# Side-chain replacements in a minibinder against holo-[acyl-carrier-protein] synthase

The target was holo-[acyl-carrier-protein] synthase from Rhodococcus sp. ABRD24.

Target sequence: MMSYMIGIGIDLVEVQGLKKALERTPILGPRLFGPSELDRSVESLAGCFAAKEALAKALGGGDLPWGDVEVIPLASGQPTLHLTGKVAARAHVLGVSKPHLTITHDGGFAAAIVLLEGERRGWR

Starting binder: MSEEVERLIERIKEKGDAVTLSDVRELLSVLSRNGIPVYTLEPSRGHINIVVNLGDEESAEERLEAYRRRFDEIFGN

Structure prediction before any mutation:
């Protein structure tokens, strides 16, 4: 099997900016985040949001729902992406086999890099 | 994809959460000089919007506008 890069997405979120948005609009949190994500600190939520936006950019789909993406930490703490619904369907169409996610926090910002790799698929 | 881009991507994967904003800037520079389009939307309040797309340039304006609308719904203009 050969793998190749299908897409790259990057997003930066100011933590205080997201905090203010969440405070101003109480229904925003449940709209952007699933139950597994909502308990997290605002710093972690900014990372999750940045990851979801970076993924949408990597997939080339600005209309993809936030609810179809869940940011899940491994036991190590390393974040991963779980895709469902329309987001999973888009990834499938593009031939994505494994999304890679990097989240970092620096200077009041959360930055996310999403790298989408695919494997060559045979006909039939 | 060029070897330079591939090597930097592997470094970023290895660094994981040790990646810095300086590494992000280097990634953007490397992508740009290797002919991969990098678009930076005008900053919205509380959000810096960077779009990297390996797709064709003709659809880039539509994608950028879609991403702008998406963020405006959250942060307002």
């Amino acid at each position: 099997m050969m793998s190749y890069m299908i897409g790259i997405g990057i997003d930066l979120v100011e933590v205080q900016g997201l905090k203010k948005a969440l405070e101003r609009t109480p229904i925003l949190g449940p709209r952007l985040f699933g139950p597994s994500e909502l308990d997290r600190s605002v710093e972690s939520l900014a990372g999750c949001f940045a990851a979801k936006e970076a993924l949408a950019k990597a997939l080339g789909g600005g209309d993809l729902p936030w609810g179809d993406v869940e940011v899940i930490p491994l036991a190590s703490g390393q974040p991963t992406l779980h895709l469902t619904g329309k987001v999973a369907a888009r990834a499938h169409v593009l031939g994505v086999s494994k999304p890679h996610l990097t989240i970092t926090h620096d200077g009041g910002f959360a930055a996310a890099i999403v790298l989408l790799e695919g494997e060559r698929r045979g006909w039939r | 994809m060029s070897e330079e881009v591939e090597r930097l991507i592997e470094r970023i994967k290895e660094k994981g959460d040790a990646v810095t904003l300086s590494d992000v800037r280097e990634l953007l520079s490397v992508l740009s000089r290797n002919g991969i389009p990098v678009y930076t939307l005008e900053p919205s309040r509380g959000h810096i919007n960077i779009v990297v797309n390996l797709g064709d340039e003709e659809s880039a304006e539509e994608r950028l506008e879609a991403y702008r609308r998406r963020f405006d719904e959250i942060f307002g203009n």

However plausible, all structures and binding effects described here were computed, not measured.

## p.Asn49Ser + p.Ile74Val

This pair was predicted to be helpful and became the current lead. In the binder's second strand, Ser49 kept asparagine's hydrogen bond to target Lys57 and added one to target Asp11, while binder Ile50 gained a backbone hydrogen bond with target Ile10. In the third helix, the smaller Val74 still lay against target Leu28, Leu32 and Trp66 but no longer reached Phe49. Better strand pairing may explain the gain, although neither replacement was tested alone.

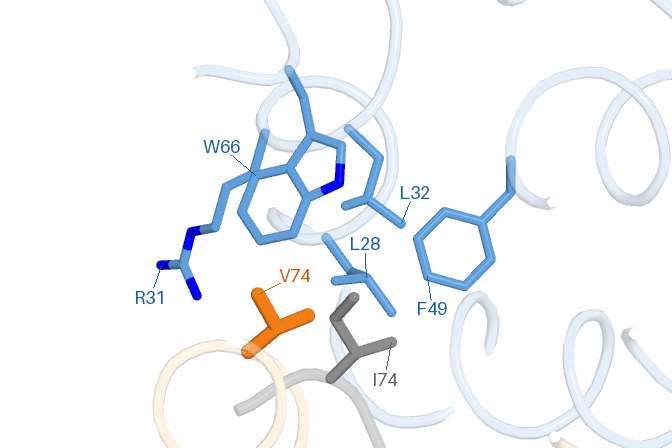
Close-up of p.Ile74Val with target Leu28, Arg31, Leu32, Phe49 and Trp66 (old side chain gray, new one orange, target residues blue). Dashes in these pictures mark polar contacts in a single prediction; the text follows the consensus of the predictions, so the two can differ.

## p.Ser32Gln + p.Pro43Leu + p.Asn53Asp

The predicted effect was positive, and all three replacements were carried forward. These positions, in the binder's second helix and its two strands, made no lasting target contact before or after. Elsewhere, binder Arg45 settled against target Gly17, binder Arg63 bonded to the backbone of target Lys57, and binder Tyr67 lost its bond to target Ala56. Any benefit was presumably indirect.

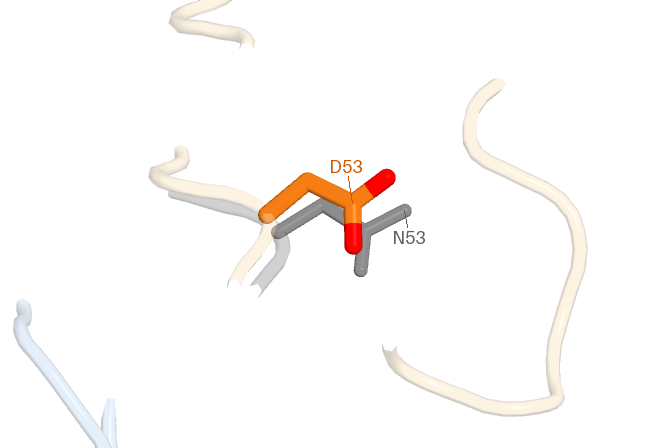
Close-up of p.Asn53Asp, with no target residue near enough to draw.

## p.Ile12Tyr + p.Lys13Asn + p.Ile48Phe

This candidate was predicted to be very harmful. In the binder's first helix, Tyr12 leaned on target Ile113, which isoleucine had only grazed. The shorter, neutral Asn13 kept contact with target His100 but lost lysine's packing on Leu115 and salt bridge with Glu117. In the second strand, Phe48 lost the backbone hydrogen bond to target Leu12. Either loss could have outweighed the new contact.

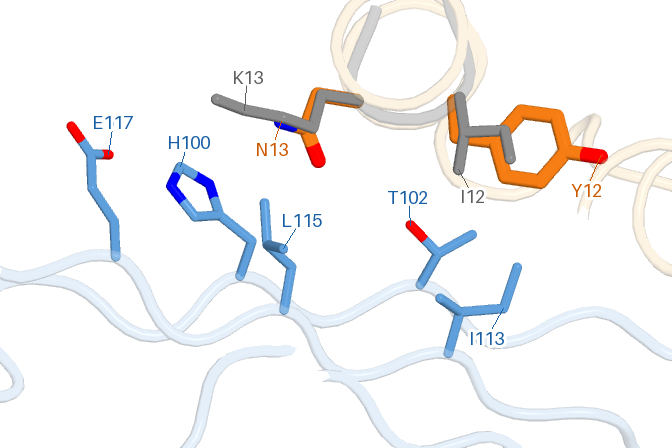
Close-up of p.Lys13Asn + p.Ile12Tyr with target His100, Thr102, Ile113, Leu115 and Glu117.

## p.Thr20Pro + p.Leu21Val + p.Leu28Asn

The predicted effect was strongly negative, and the binder could not be reliably placed on the target. In the current lead, Leu21 of the second helix rested on target Asp106, while Thr20 in the preceding loop and Leu28 brushed target Thr104 and Ile10, respectively. Proline restricts the backbone, valine favors helices less than leucine, and asparagine is polar, so any of them might have disturbed this segment.

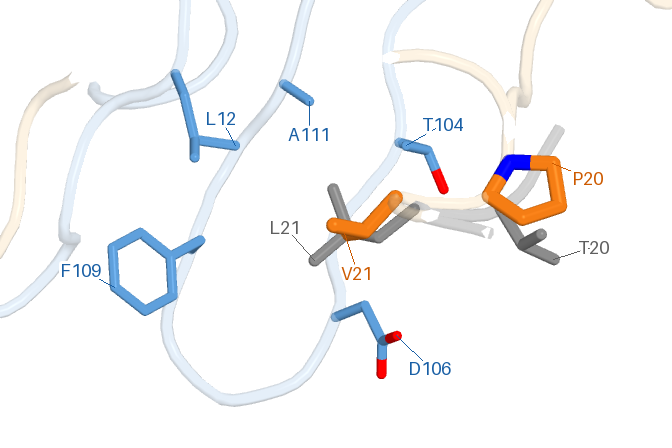
Close-up of p.Leu21Val + p.Thr20Pro with target Leu12, Thr104, Asp106, Phe109 and Ala111.

## p.Ile12Ser + p.Glu58Leu + p.Phe75Trp

Together these were predicted to be severely harmful, leaving no dependable model of the complex. Binder Phe75, at the end of the third helix, had occupied a hydrophobic patch formed by target Leu18, Ala21, Leu28 and Phe49, and tryptophan may have fitted it poorly. Binder Ile12 had made only slight contact and loop residue Glu58 none that persisted, but their contributions could not be separated.

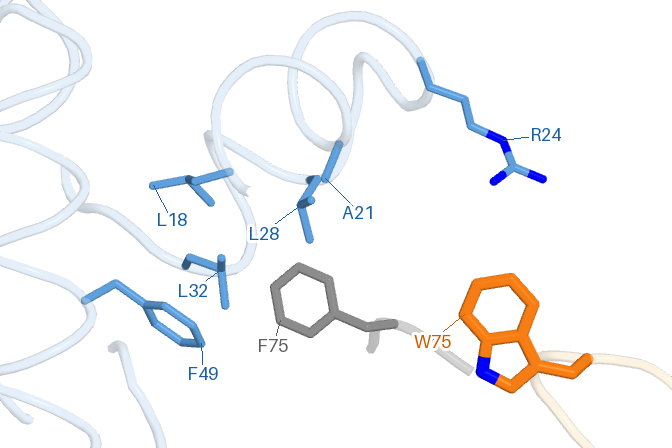
Close-up of p.Phe75Trp, laid onto the earlier design's pose, with target Leu18, Ala21, Leu28, Leu32 and Phe49.

## p.Glu6Arg + p.Glu58Pro

A large negative effect was predicted, with the binding arrangement left uncertain. Neither binder glutamate, one in the first helix and one in a loop, had consistently touched the target, so the contacts did not explain the result. Altered charge or a constrained loop may have affected the binder's own fold.

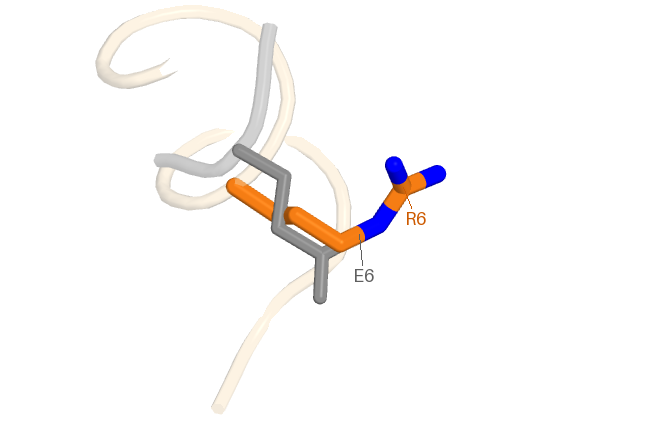
Close-up of p.Glu6Arg, laid onto the earlier design's pose, with no target residue within drawing range.

## p.Ile12Tyr + p.Tyr67Asp

The pair was predicted to be highly harmful, and no reliable complex emerged. Tyr67, in the binder's third helix, had lain against target Lys57 and Gly62. Aspartate might complement the lysine's charge but cannot supply a broad aromatic surface. Tyr12 had already appeared in a harmful candidate, however, so position 67 could not be singled out.

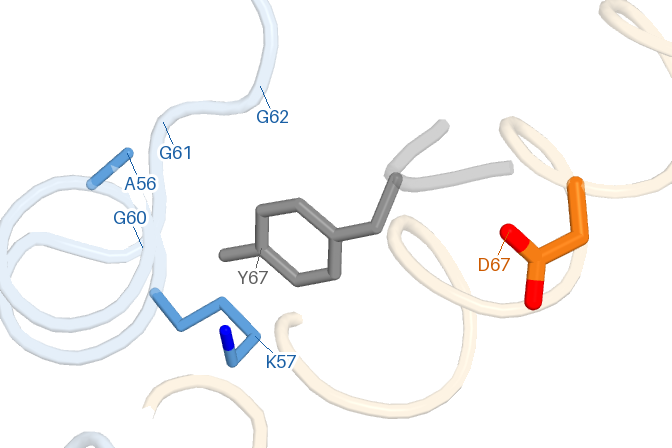
Close-up of p.Tyr67Asp, laid onto the earlier design's pose, with target Ala56, Lys57, Gly60, Gly61 and Gly62.

## p.Ile12Leu + p.Leu21Ala + p.Leu54Phe

Here the predicted effect was sharply negative. Binder Leu12 only skimmed target Leu115, and Ala21 retained contact with target Asp106. In the loop after the second strand, Leu54 had covered target Met5, Gly7 and Ile8, whereas Phe54 reached only Ile8. Binder Gly46 also lost its backbone hydrogen bond with target Glu14. Although backbone bonds formed elsewhere, these losses suggested a poorer fit along the strand.

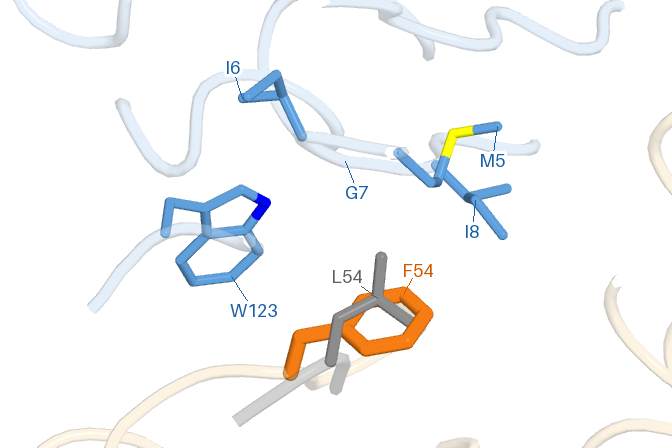
Close-up of p.Leu54Phe with target Met5, Ile6, Gly7, Ile8 and Trp123.

## p.Ile48His + p.Leu54Thr + p.Phe75His

This combination was predicted to be very harmful and gave no trustworthy placement. Binder Ile48 had paired with the backbone of target Leu12, Leu54 had covered the start of the target's first strand, and Phe75 had sat in the patch around target Phe49. Each replacement made a hydrophobic side chain more polar, which probably suited these surfaces poorly.

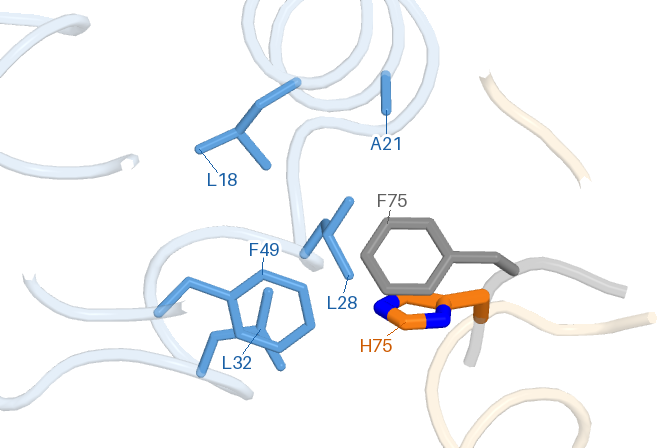
Close-up of p.Phe75His, laid onto the earlier design's pose, with target Leu18, Ala21, Leu28, Leu32 and Phe49.

## p.Arg45Asp

On its own, this replacement was predicted to be helpful, and it joined the current lead. Arg45, in the loop before the binder's second strand, had placed a positive charge near target Arg24. Aspartate formed a salt bridge with that residue and kept the contact with target Gly17. Binder His47 also gained packing on target Glu53, and binder Phe71 on target Phe49. Turning repulsion into attraction was the likeliest source of the improvement.

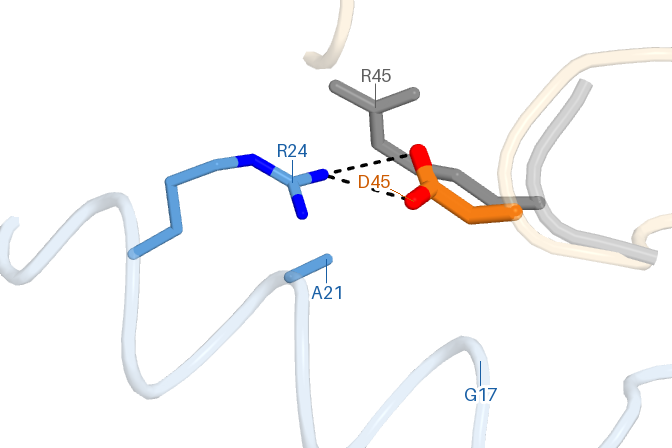
Close-up of p.Arg45Asp with target Gly17, Ala21 and Arg24.

## p.Ala66Ser

The replacement was predicted to be harmless but offered no clear gain and was not retained. Neither alanine nor serine at this third-helix position engaged the target. Binder Asp45 gained contact with target Ala21, and binder Val74 a backbone hydrogen bond to target Arg31, without an appreciable effect.

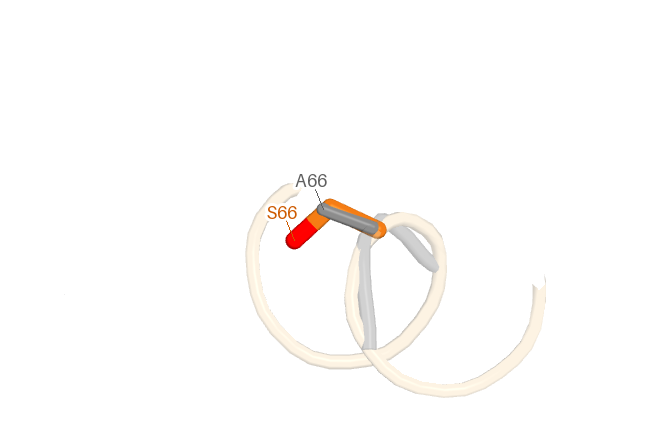
Close-up of p.Ala66Ser, with no target residue close enough to show.

## p.Thr20His

The predicted effect of this loop replacement was negative. Binder Thr20 had lightly touched target Thr104 and Asp106, whereas histidine grazed only Thr104. Neighboring Leu21 lost its backbone hydrogen bond to target Asp106, and binder Leu54 and Phe71 lost packing on target Ile8 and Phe49, respectively. Threonine may help shape the loop despite contributing little contact itself.

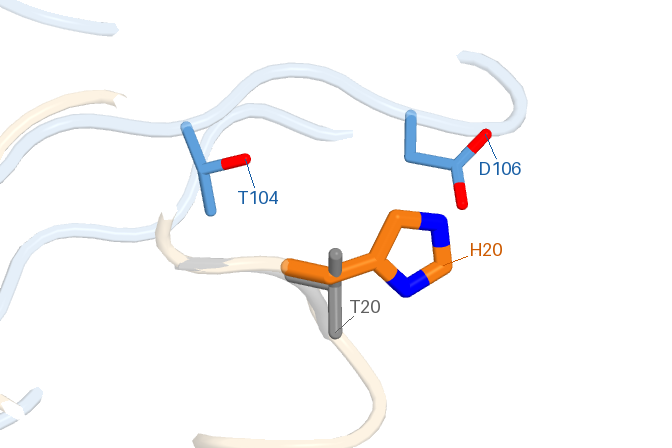
Close-up of p.Thr20His with target Thr104 and Asp106.

## p.Glu10Arg + p.Lys13Ile + p.Asp45Met

This candidate was predicted to be harmful. In the binder's first helix, Arg10 removed a like-charge pairing with target Glu117 but made no stable contact. Ile13 kept the packing on target His100 and Leu115 but could not form lysine's salt bridge with Glu117. Met45 touched target Gly17 and Ala21 while giving up the bridge to Arg24. Nonpolar contact apparently did not compensate for the lost charge pairs.

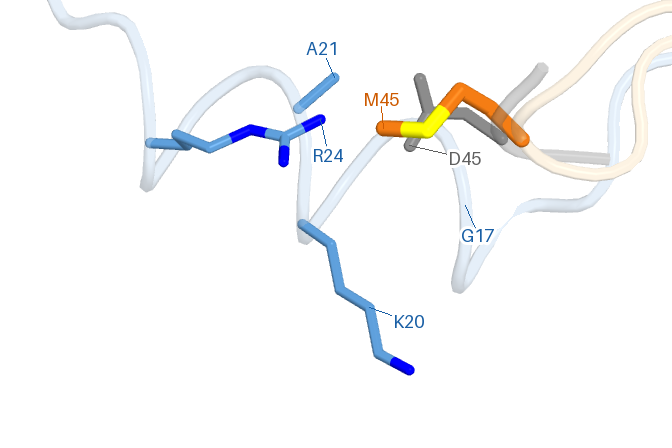
Close-up of p.Asp45Met with target Gly17, Lys20, Ala21 and Arg24.

## p.Glu10Arg + p.Asp45Met

The predicted effect was again negative, so replacing binder Lys13 was not required for a decline. Binder Arg10 still found no partner, and Met45 again traded the salt bridge with target Arg24 for contact with Ala21. Binder Leu21 also lost its bond to target Asp106. The result was consistent with a preference for negative charge at position 45, though Arg10 may have contributed.

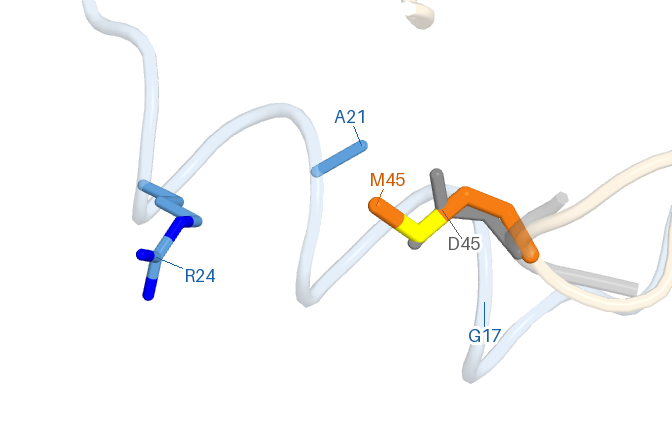
Close-up of p.Asp45Met with target Gly17, Ala21 and Arg24.

## p.Arg70Gln

This single replacement was predicted to be severely harmful. From the binder's third helix, Arg70 had formed a salt bridge with target Glu53, hydrogen-bonded to the backbone of target Gly62 and Leu64, and rested against Trp66. The shorter, uncharged glutamine only brushed this region. Binder Val74 and Phe75 also lost contact with target Leu32, suggesting that arginine anchored the helix.

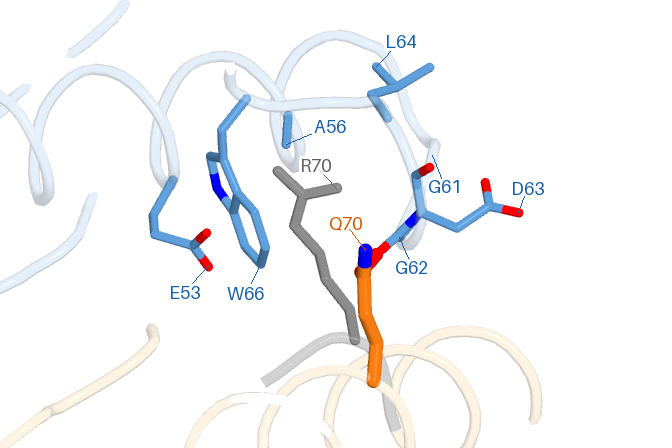
Close-up of p.Arg70Gln with target Glu53, Gly62, Asp63, Leu64 and Trp66.

## p.Val52Ala + p.Arg70Ser + p.Phe75Tyr

A strongly negative effect was predicted, and the binder's position could not be established. Ala52 shortened a strand side chain that had contacted target Ile8, and Tyr75 added a hydroxyl to a ring that had faced target Ala21, Leu28, Leu32 and Phe49. Ser70 lacked arginine's reach and charge, which might alone have sufficed, given the glutamine result.

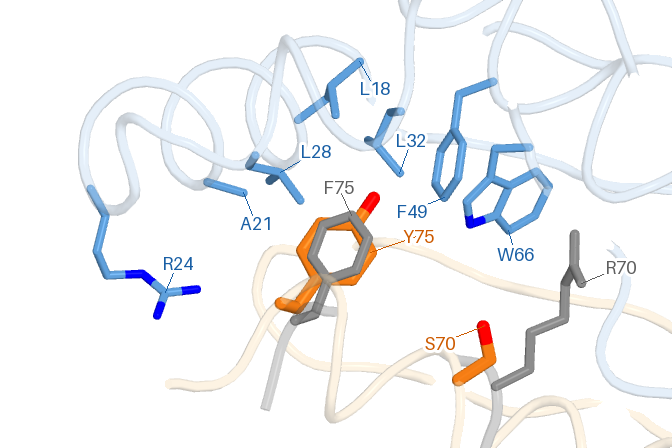
Close-up of p.Arg70Ser + p.Phe75Tyr with target Leu18, Ala21, Leu28, Leu32, Phe49 and Trp66.

## p.Asp17Asn + p.Ile48Asp + p.Gly55Glu

These replacements were predicted to be very harmful. In the binder's loops, Asn17 contacted target Gln78 where aspartate had grazed Ile103, and position 55 stayed out of steady contact. Asp48 lost the backbone hydrogen bond with target Leu12, and nearby Asp45 lost both target Gly17 and Arg24. Aspartate is a poor strand former and may have loosened this stretch.

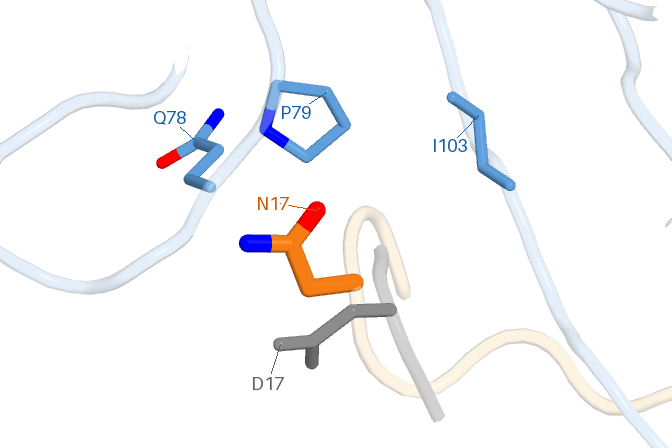
Close-up of p.Asp17Asn with target Gln78, Pro79 and Ile103.

## The final design and what the target favors

The best design carried p.Ser32Gln + p.Pro43Leu + p.Arg45Asp + p.Asn49Ser + p.Asn53Asp + p.Ile74Val. Its predicted binding was far better than that of the starting binder, and its interface was modelled with confidence.

Final binder: MSEEVERLIERIKEKGDAVTLSDVRELLSVLQRNGIPVYTLELSDGHISIVVDLGDEESAEERLEAYRRRFDEVFGN

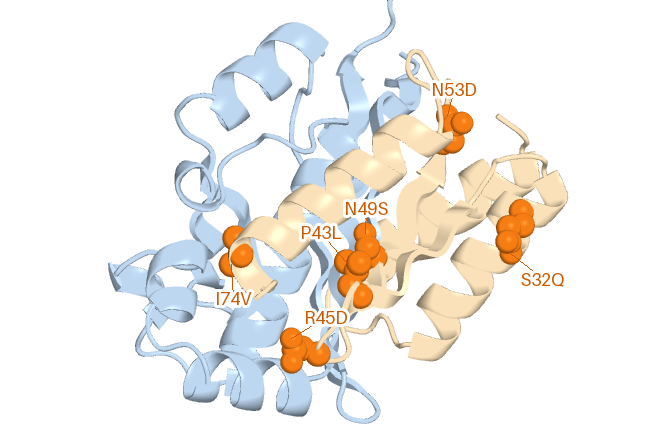
The whole final complex, with the target pale blue, the binder pale orange and side chains that differ from the start as orange spheres.

The predictions favored a binder strand whose Gly46, Ile48 and Ile50 paired with the backbone of target Glu14, Leu12 and Ile10. Along it, His47 and Ser49 supplied polar partners for target Asp11 and Lys57, while aliphatic Val52 and Leu54 covered target Ile8. In the third helix, Tyr67 lay on target Lys57, and hydrophobic Phe71, Val74 and Phe75 covered the patch around target Leu28, Leu32 and Phe49.

Single replacements gave the firmest evidence, favoring arginine at binder position 70 opposite target Glu53, aspartate at 45 opposite target Arg24, and threonine over histidine at 20. Binder Lys13 also bridged to target Glu117, although its value was never isolated.

The predictions argued against shortening and neutralizing binder Arg70 or placing positive charge beside target Arg24. Every candidate that replaced binder Ile12, Ile48, Leu54 or Phe75 also fared much worse. Those replacements always came with others, so the predictions favored keeping these hydrophobic side chains without showing that each was essential.